# Minibinder design against NusG

NusG is a bacterial transcription termination/antitermination protein. The site addressed here consisted of an exposed helix, a neighbouring strand and the loops around them.

Target sequence: MWYVIQVLSGQEDKACELINLHAAGELSRDGRPVLKECFVPRYQVERKFHGQYRTLTRNLFPGYVIAVTNRVGELNDRLGRIPTFTRMLGSEKSFVPLDRSERAFINAFTTEKHRTIHLSKAVMEGDEVVVTEGPMIGREGWITEVNRRKGTARVEVNMFGRTINVEIGLAIVGRRPEK

Starting binder, 70 residues: DVDEFINNFLETFRKKFKKYAKEKGASAFYGFNFGSKKGYALFKEFKKQNRDEIDKFFEKLEKLEKKEQQ

Predicted starting complex, target first:
């Protein structure tokens, strides 16, 4: 199952490395892995800097790390030994995994090798954004806001048991005539 | 101080893993916190080979944290 670990914003990479140092490859008392995978989902963005475009990667969910485990209780006990703030997300007496649709969103938009949403490219057609390349093809209706200066879009998704807006890369590369 | 100890270990260990991964014909890893499933499996094997160093890191870290709280 996939679980969410809250960490200090800006410390996702460091926290994930410390979790892997402590828990990766460790076995529980029944011989099952304590941790199957720990990763930070990301997105690509293209930014103009001094007249030149550069590709950057950013954290998709600031303040969060994803842990894959079937031994969440033992993993959580090990988190208490890690020298940074970590909190396994849960609402009551138990930890709450991501559901099938939440996992499908991350898998559909991130590559297995890098867990990164690739940059989408779009053109303007009148006042509408038309995606021509990348994972947002056919999903323009999910976009709630475009920031052309930053090369980003905000996308409304159901994640962590609620509706949130995530930032992804969207480069407007031109304009196309209507019809 | 404690943050400096952590950062120095992570930087050194990250370089060691990158070198190990290159020797195994692997590339394009994000240190040892994000990557492919292949890279993660390779990290688990590397961790086994360096278990004593990792255990000593966490042991020293625990002692440093107790000193800082006093």
């Amino acid at each position: 199952m996939w679980y969410v670990i809250q960490v200090l914003s800006g410390q996702e990479d460091k926290a994930c490395e410390l979790i892997n140092l402590h828990a990766a490859g460790e076995l529980s008392r029944d011989g099952r892995p304590v941790l199957k995978e720990c990763f930070v989902p990301r997105y690509q963005v293209e930014r103009k800097f001094h007249g030149q475009y550069r590709t950057l990667t950013r954290n998709l969910f600031p303040g969060y790390v994803i842990a894959v485990t079937n031994r969440v209780g033992e993993l959580n006990d090990r988190l208490g030994r890690i020298p940074t703030f970590t909190r396994m997300l849960g609402s009551e007496k138990s930890f709450v995994p991501l559901d099938r649709s939440e996992r499908a969103f991350i898998n559909a938009f991130t590559t297995e090798k890098h867990r990164t949403i690739h940059l989408s490219k779009a053109v303007m057609e009148g006042d509408e954004v038309v995606v021509t390349e990348g994972p947002m093809i056919g999903r323009e209706g999910w976009i709630t806001e475009v920031n052309r200066r930053k090369g980003t879009a905000r996308v409304e998704v159901n994640m962590f048991g609620r509706t949130i807006n995530v930032e992804i890369g969207l480069a407007i590369v031109g304009r196309r005539p209507e019809k | 101080d404690v943050d400096e100890f952590i950062n120095n270990f992570l930087e050194t260990f990250r370089k060691k893993f990158k070198k190990y991964a290159k020797e195994k014909g692997a590339s394009a890893f994000y240190g040892f916190n994000f990557g492919s499933k292949k890279g993660y499996a390779l990290f688990k094997e590397f961790k086994k080979q360096n278990r004593d160093e990792i255990d000593k890191f966490f042991e020293k870290l625990e002692k440093l944290e107790k000193k800082e709280q006093q």

The binder laid two helices and their connecting loop around the target helix running from Asp13 to Ala23. All structures and changes in binding were computed, not measured in the lab. Each trial altered the best design so far, called the parent.

## Trial 1: Leu10Tyr and Phe57Ile

The Leu10Tyr/Phe57Ile variant was expected to bind far less tightly than the parent. Both original side chains rested on target Leu18, and the variant could not be placed reliably. Enlarging one while shrinking the other may have spoiled their shared hydrophobic fit.

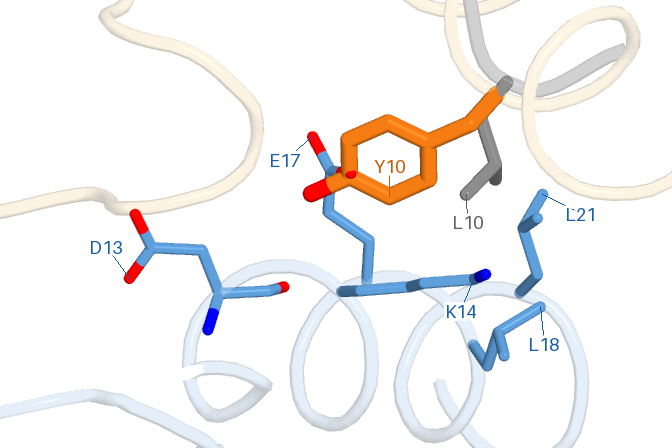
Leu10Tyr is overlaid on the parent's pose near target Lys14, Glu17 and Leu18, with the old side chain gray, the new one orange and target residues blue. Here and below, any dashes link polar atoms that lie close in one sampled model; some don't hold up in repeat predictions, and the text doesn't count them.

## Trial 2: Phe32His and Lys47Tyr

With Phe32His and Lys47Tyr in place, the binder was predicted to underperform the parent. Lys47, on the second helix, had formed a salt bridge with target Glu26 and hydrogen bonds to the target backbone at Leu21, His22 and Ala24. Tyrosine hydrogen-bonded only to Leu21 and Glu26, and lacked the positive charge that suits a helix's C-terminal end. In the binder's loop, position 32 left target Glu17 and Asn20 for Asp13, Cys16 and Arg42. Either change could have been responsible.

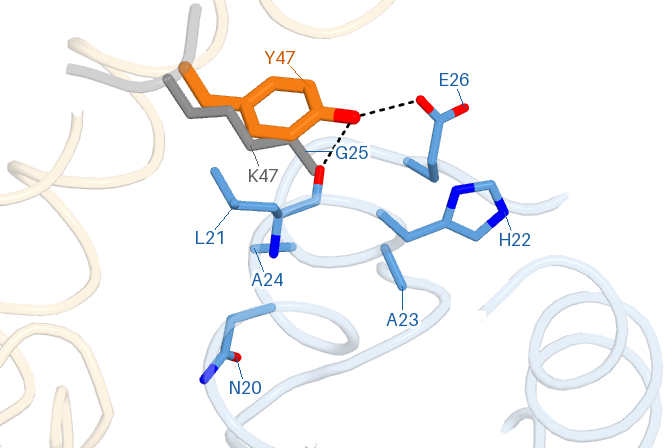
Lys47Tyr is shown with target Leu21, Gly25 and Glu26.

## Trial 3: Ser36Asp and Lys47Glu

The Ser36Asp/Lys47Glu variant bound far worse in the prediction, with no dependable pose. Binder Ser36 had paired backbone to backbone with target Lys113. Glutamate at 47 probably repelled target Glu26 and could not donate lysine's hydrogen bonds, although the aspartate may also have contributed.

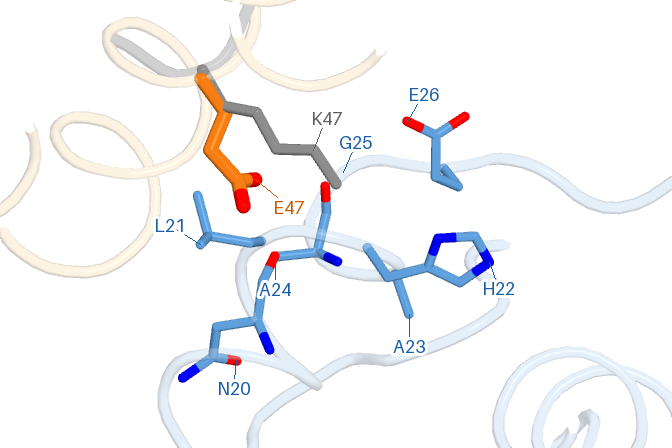
Lys47Glu is overlaid on the parent's pose near target His22, Ala24 and Glu26.

## Trial 4: Phe34Met

The Phe34Met variant was expected to bind about as well as the parent and was not kept. This loop position grazed target Phe39 before and Glu37 afterwards, so there was apparently little packing to lose.

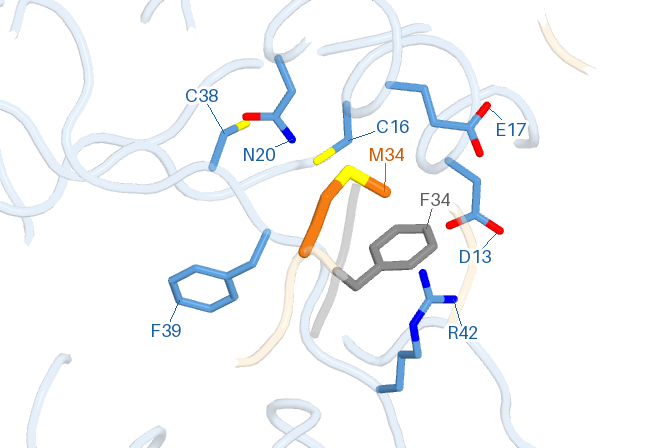
Phe34Met is shown with target Cys16, Asn20 and Phe39.

## Trial 5: Leu10Ala

With Leu10Ala in place, the binder was predicted to fall far short of the parent. Leucine had reached from the first helix to target Leu18, and trimming it was enough to leave the binding mode uncertain. Its bulk probably supported the interface, the binder's own fold, or both.

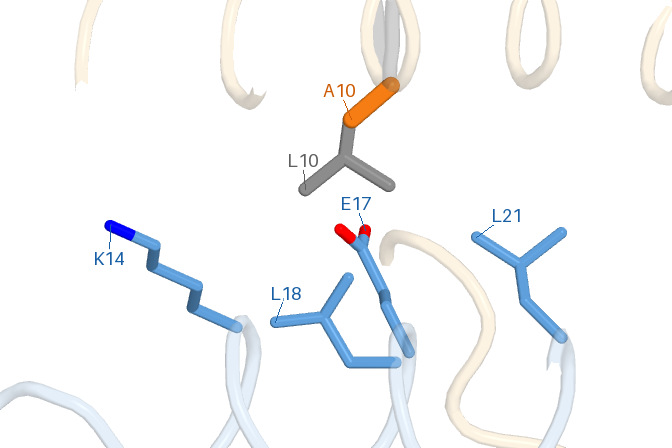
Leu10Ala is shown with target Lys14, Glu17 and Leu18.

## Trial 6: Phe43Leu and Phe58Arg

The Phe43Leu/Phe58Arg variant was computed to bind worse. Phe43 had covered target Asn20, Leu21 and Ala24, whereas leucine reached only Asn20. Arg58 stayed against target His22 but replaced packing on Leu21 with a hydrogen bond to its backbone. Both changes thus removed hydrophobic cover from Leu21, a plausible cause of the decline.

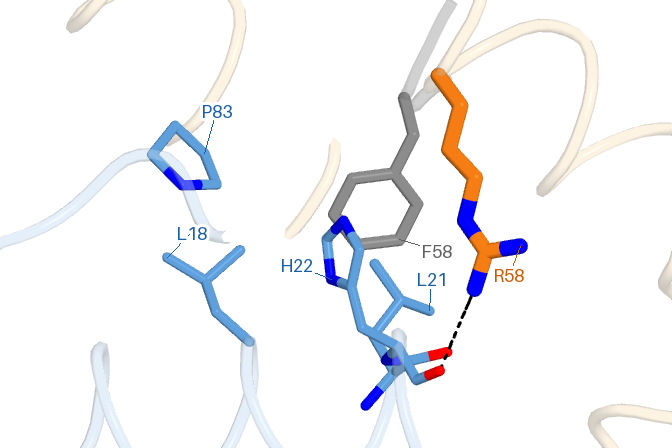
Phe58Arg is shown with target Leu18, Leu21 and His22.

## Trial 7: Phe9Gln and Phe13Gln

The Phe9Gln/Phe13Gln variant was expected to bind much less tightly than the parent. Both rings had projected from the first helix onto target Leu21, and no convincing complex emerged without them. Polar amides were presumably poor partners for that leucine.

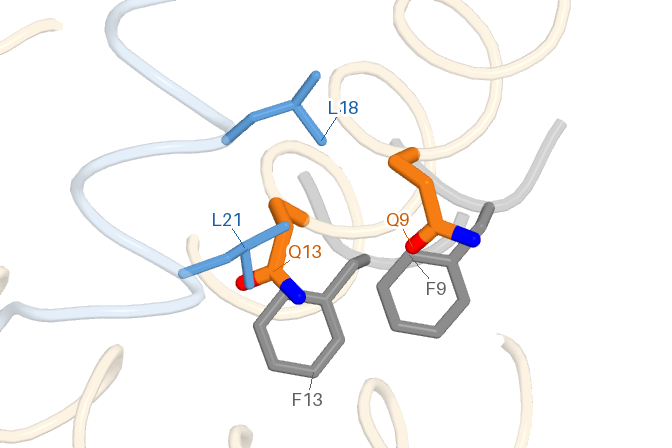
Phe9Gln and Phe13Gln are overlaid on the parent's pose near target Leu18 and Leu21.

## Trial 8: Phe13Trp

With Phe13Trp in place, the binder was predicted to roughly match the parent, which was retained. Tryptophan lay against target Leu21 as phenylalanine had, suggesting room for a larger aromatic ring. The binder's loop gained a backbone hydrogen bond to target Lys113 but lost contacts with Cys16 and Asn20.

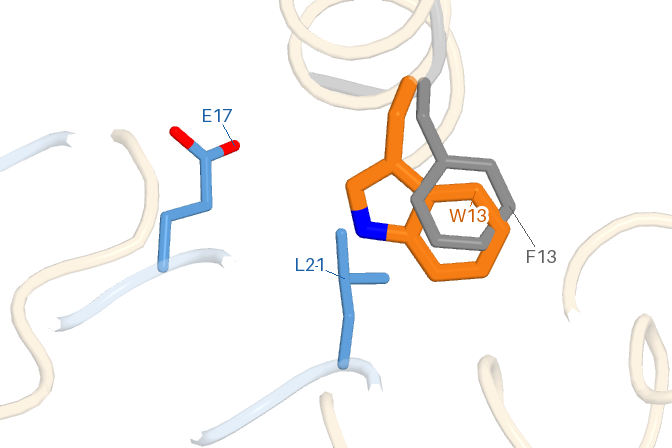
Phe13Trp is shown with target Glu17 and Leu21.

## Trial 9: Phe43Leu and Phe58Tyr

The Phe43Leu/Phe58Tyr variant bound far worse in the prediction. The original rings had both contacted target Leu21, and their replacements gave no trustworthy pose. Since trial 6 shared Phe43Leu, tyrosine seemed less acceptable than arginine at 58 in that background, perhaps because a rigid ring could not steer its polar tip towards water.

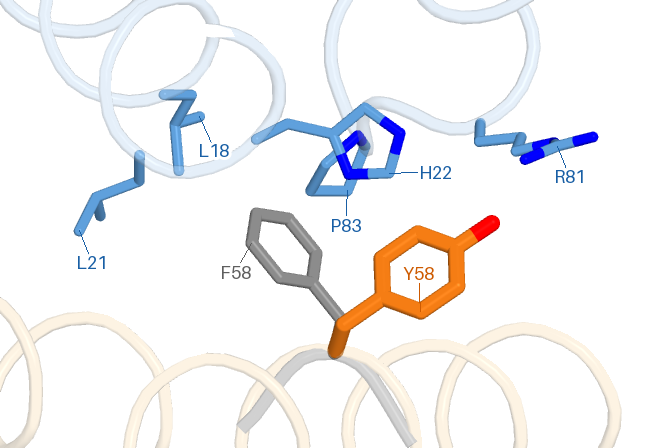
Phe58Tyr is overlaid on the parent's pose near target Leu18, Leu21 and His22.

## Trial 10: Phe32Glu and Lys47Tyr

The Phe32Glu/Lys47Tyr variant was expected to bind less tightly than the parent. Position 32 gave up target Glu17 and Asn20, instead bonding through its backbone to Arg42. Tyr47 again lacked the salt bridge to target Glu26 and the backbone bonds to His22 and Ala24. The result resembled trial 2, but neither trial isolated Lys47Tyr.

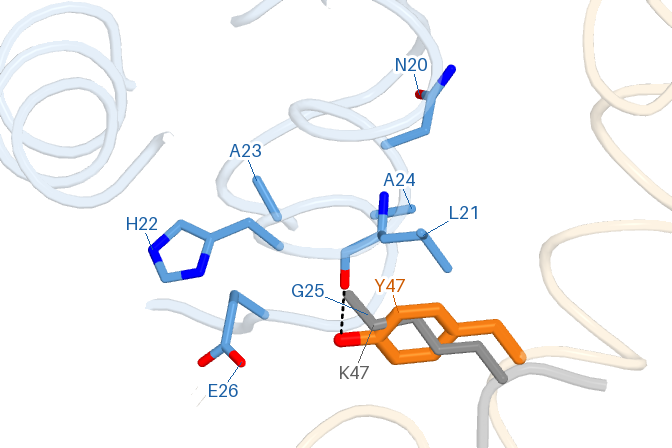
Lys47Tyr is shown with target Leu21, Ala24 and Gly25.

## Trial 11: Asn33Gly

With Asn33Gly in place, the binder was predicted to outbind the parent, and the change was carried forward. Asparagine had leaned on target Cys16, while glycine only brushed Cys16, Glu17, Asn20 and Cys38. Those faint contacts did not explain the gain. Glycine's backbone freedom may have let the loop settle better, consistent with a new hydrogen bond from binder Tyr40 to the backbone of target Leu35.

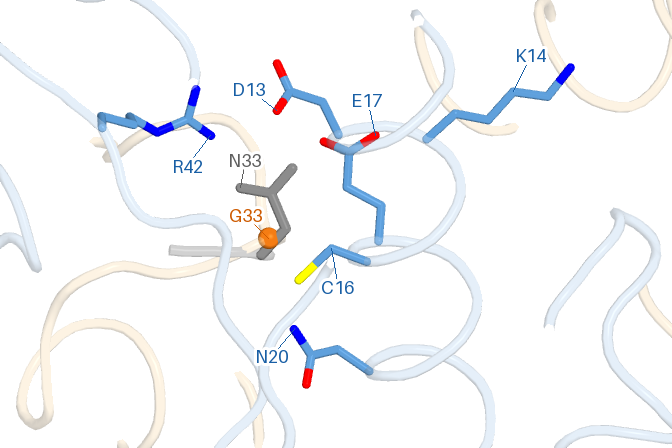
Asn33Gly is shown with target Cys16, Glu17 and Asn20.

## Trial 12: Ile6Tyr and Phe32Ala

The Ile6Tyr/Phe32Ala variant was computed to bind far worse than the new parent. Tyr6 kept isoleucine's contacts with target Leu18 and Pro83. Ala32 lost packing against target Glu17 and Leu21, along with hydrogen bonds from its backbone to Glu17 and Asn20. The missing ring was a likely cause, though crowding by tyrosine could not be excluded.

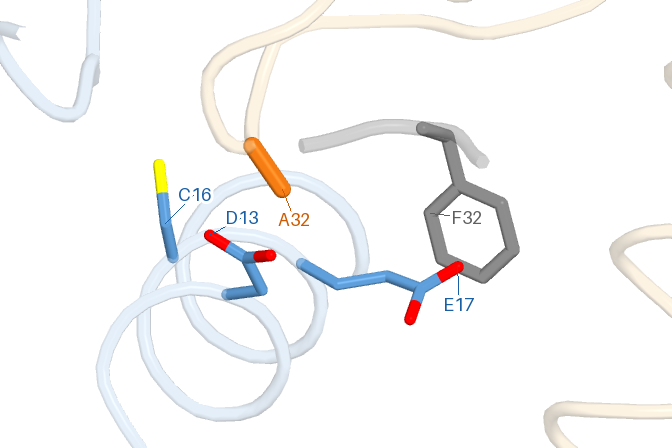
Phe32Ala is shown near target Asp13, Cys16 and Glu17, with the parent overlaid on the new pose.

## Trial 13: Lys47Arg and Glu65Tyr

The Lys47Arg/Glu65Tyr variant was expected to bind more tightly and became the parent. Arginine preserved lysine's hydrogen bonds and salt bridge while adding packing against target Leu21, Ala24 and Glu26. Late in the second helix, Glu65 had scarcely reached target Pro83, whereas tyrosine lay across Pro83, Thr84 and Arg87. Binder Tyr30 also gained hydrogen bonds to target Asp13 and Arg42, although some packing elsewhere was lost. Both changes plausibly helped by covering more surface, but their effects were not separated.

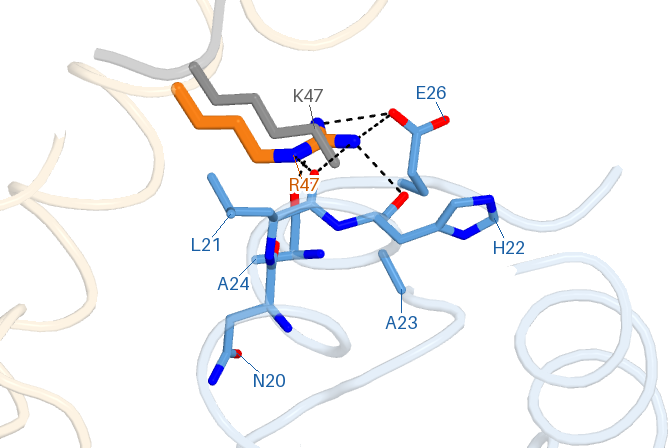
Lys47Arg is shown with target Leu21, His22, Ala24 and Glu26.

## Trial 14: Phe43Lys and Phe58Gln

With Phe43Lys and Phe58Gln in place, the binder was predicted to trail the parent by a wide margin. Phe43 had covered target Asn20, Leu21 and Ala24, and Phe58 had nestled among Leu18, Leu21, His22 and Ile82. The variant had no reliable placement, probably because polar side chains suited this largely hydrophobic surface poorly.

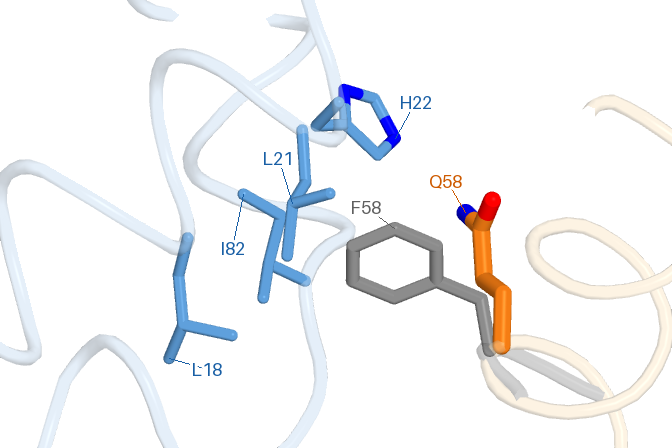
Phe58Gln is overlaid on the parent's pose near target Leu18, Leu21, His22 and Ile82.

## Trial 15: Glu62Lys

The Glu62Lys variant bound about as well in the prediction and was not adopted. Both side chains rested against target Pro83, suggesting that the sign of the charge mattered little there.

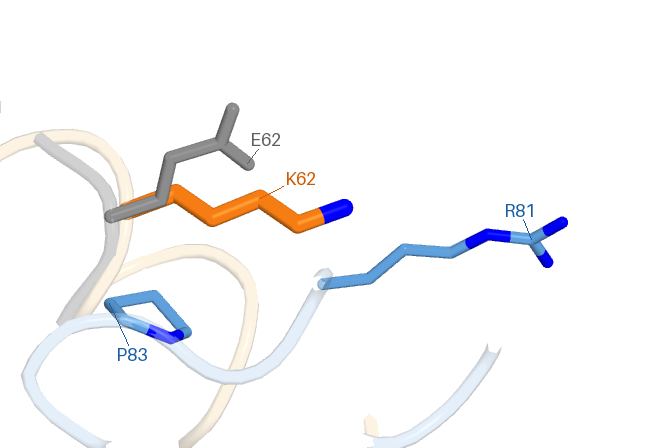
Glu62Lys is shown with target Arg81 and Pro83.

## Trial 16: Phe13Trp and Phe32Leu

The Phe13Trp/Phe32Leu variant was expected to bind less tightly than the parent. Trp13 still met target Leu21, but position 32 moved from target Glu17 to Asp13, Val40 and Arg42, and binder Tyr30 lost its hydrogen bonds. Because Phe13Trp alone had been neutral in an earlier parent, Phe32Leu was the likelier cause.

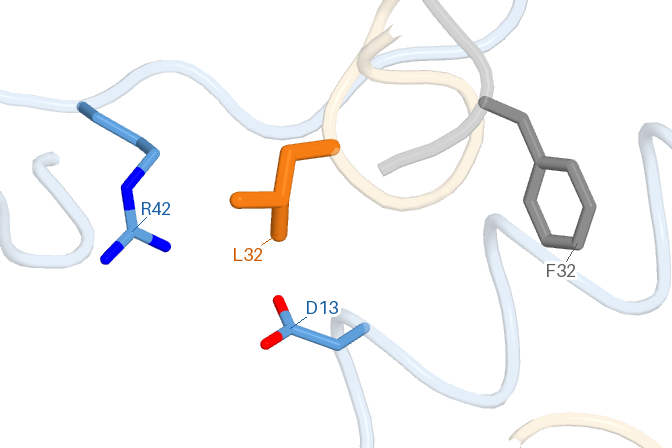
Phe32Leu is shown near target Asp13 and Arg42, with the parent overlaid on the new pose.

## Trial 17: Tyr30Trp and Arg47Leu

With Tyr30Trp and Arg47Leu in place, the binder was predicted to underperform the parent severely, and its pose shifted. Trp30, lacking tyrosine's hydroxyl, bonded to target Glu17 instead of Asp13 and Arg42. Leu47 retained only packing on target Ala24, as its side chain could form neither hydrogen bonds nor a salt bridge. Losing either polar anchor could have moved the binder.

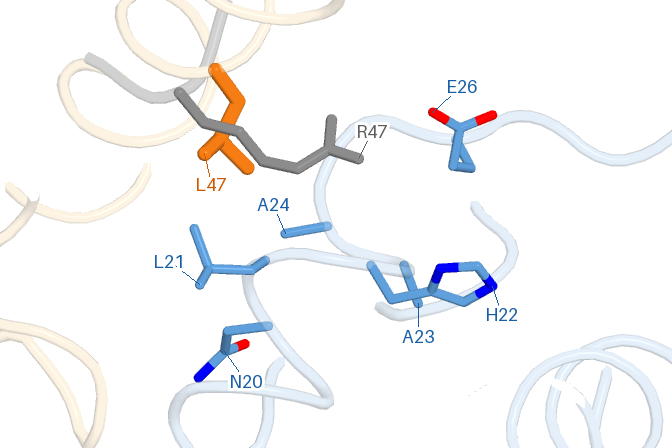
Arg47Leu is shown with target Leu21, Ala24 and Glu26.

## Trial 18: Arg51Asn and Phe58Val

The Arg51Asn/Phe58Val variant was computed to bind far worse. The short, neutral Asn51 lost the salt bridge to target Glu26 and found no lasting partner. Val58 touched target His22 but no longer reached Leu18, Leu21 or Ile82. Lost charge pairing and lost hydrophobic bulk may both have counted.

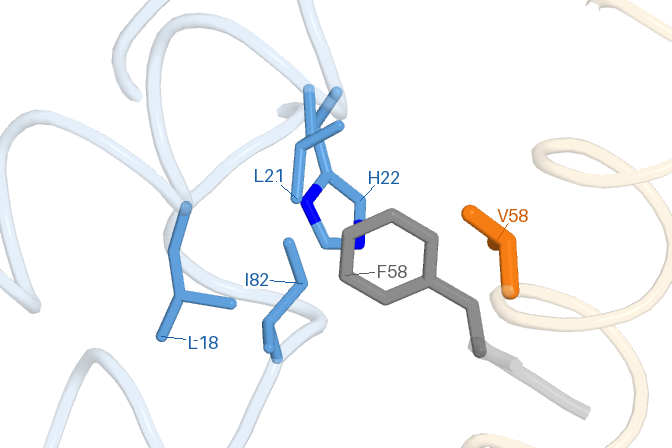
Phe58Val is shown with target Leu18, Leu21, His22 and Ile82.

## The design with Asn33Gly, Lys47Arg and Glu65Tyr

The best design came from trial 13 and carried Asn33Gly, Lys47Arg and Glu65Tyr. It was predicted to bind far better than the starting binder, with a confidently modelled interface.

Final sequence: DVDEFINNFLETFRKKFKKYAKEKGASAFYGFGFGSKKGYALFKEFRKQNRDEIDKFFEKLEKLYKKEQQ

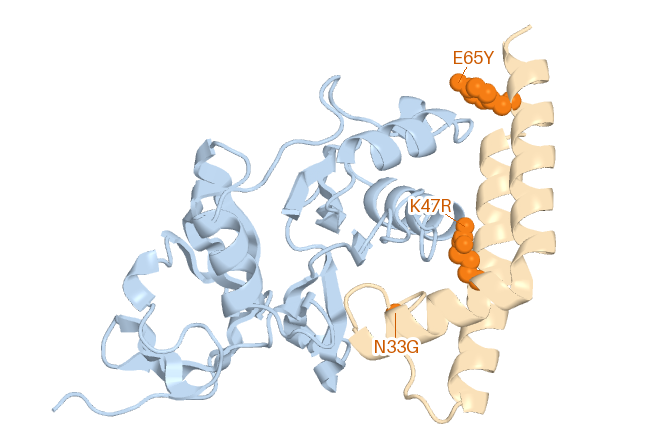
The final complex is shown with the target pale blue, the binder pale orange, and Asn33Gly, Lys47Arg and Glu65Tyr as orange spheres.

## What NusG wanted from a binder

The predictions favored large hydrophobic side chains along the target helix bearing Leu18 and Leu21, supplied by binder Phe9, Leu10, Phe13, Phe43 and Phe58. Tryptophan was tolerated at 13, but variants with smaller or more polar residues in this group all fared worse. Only for Leu10 was that shown by a single change.

At the end of that helix, they favored a positive hydrogen-bond donor at binder position 47, arginine in the best design, with Arg51 also pairing with target Glu26. In the binder's loop they favored glycine at 33, phenylalanine at 32 against target Glu17, and tyrosine at 30 between target Asp13 and Arg42. Near target Pro83, an aromatic ring at binder position 65 accompanied a gain, while 62 accepted either charge.

On evidence drawn mostly from paired changes, the things to avoid were shrinking the hydrophobic cluster or making it polar, replacing binder Phe32, and removing positive charge opposite target Glu26.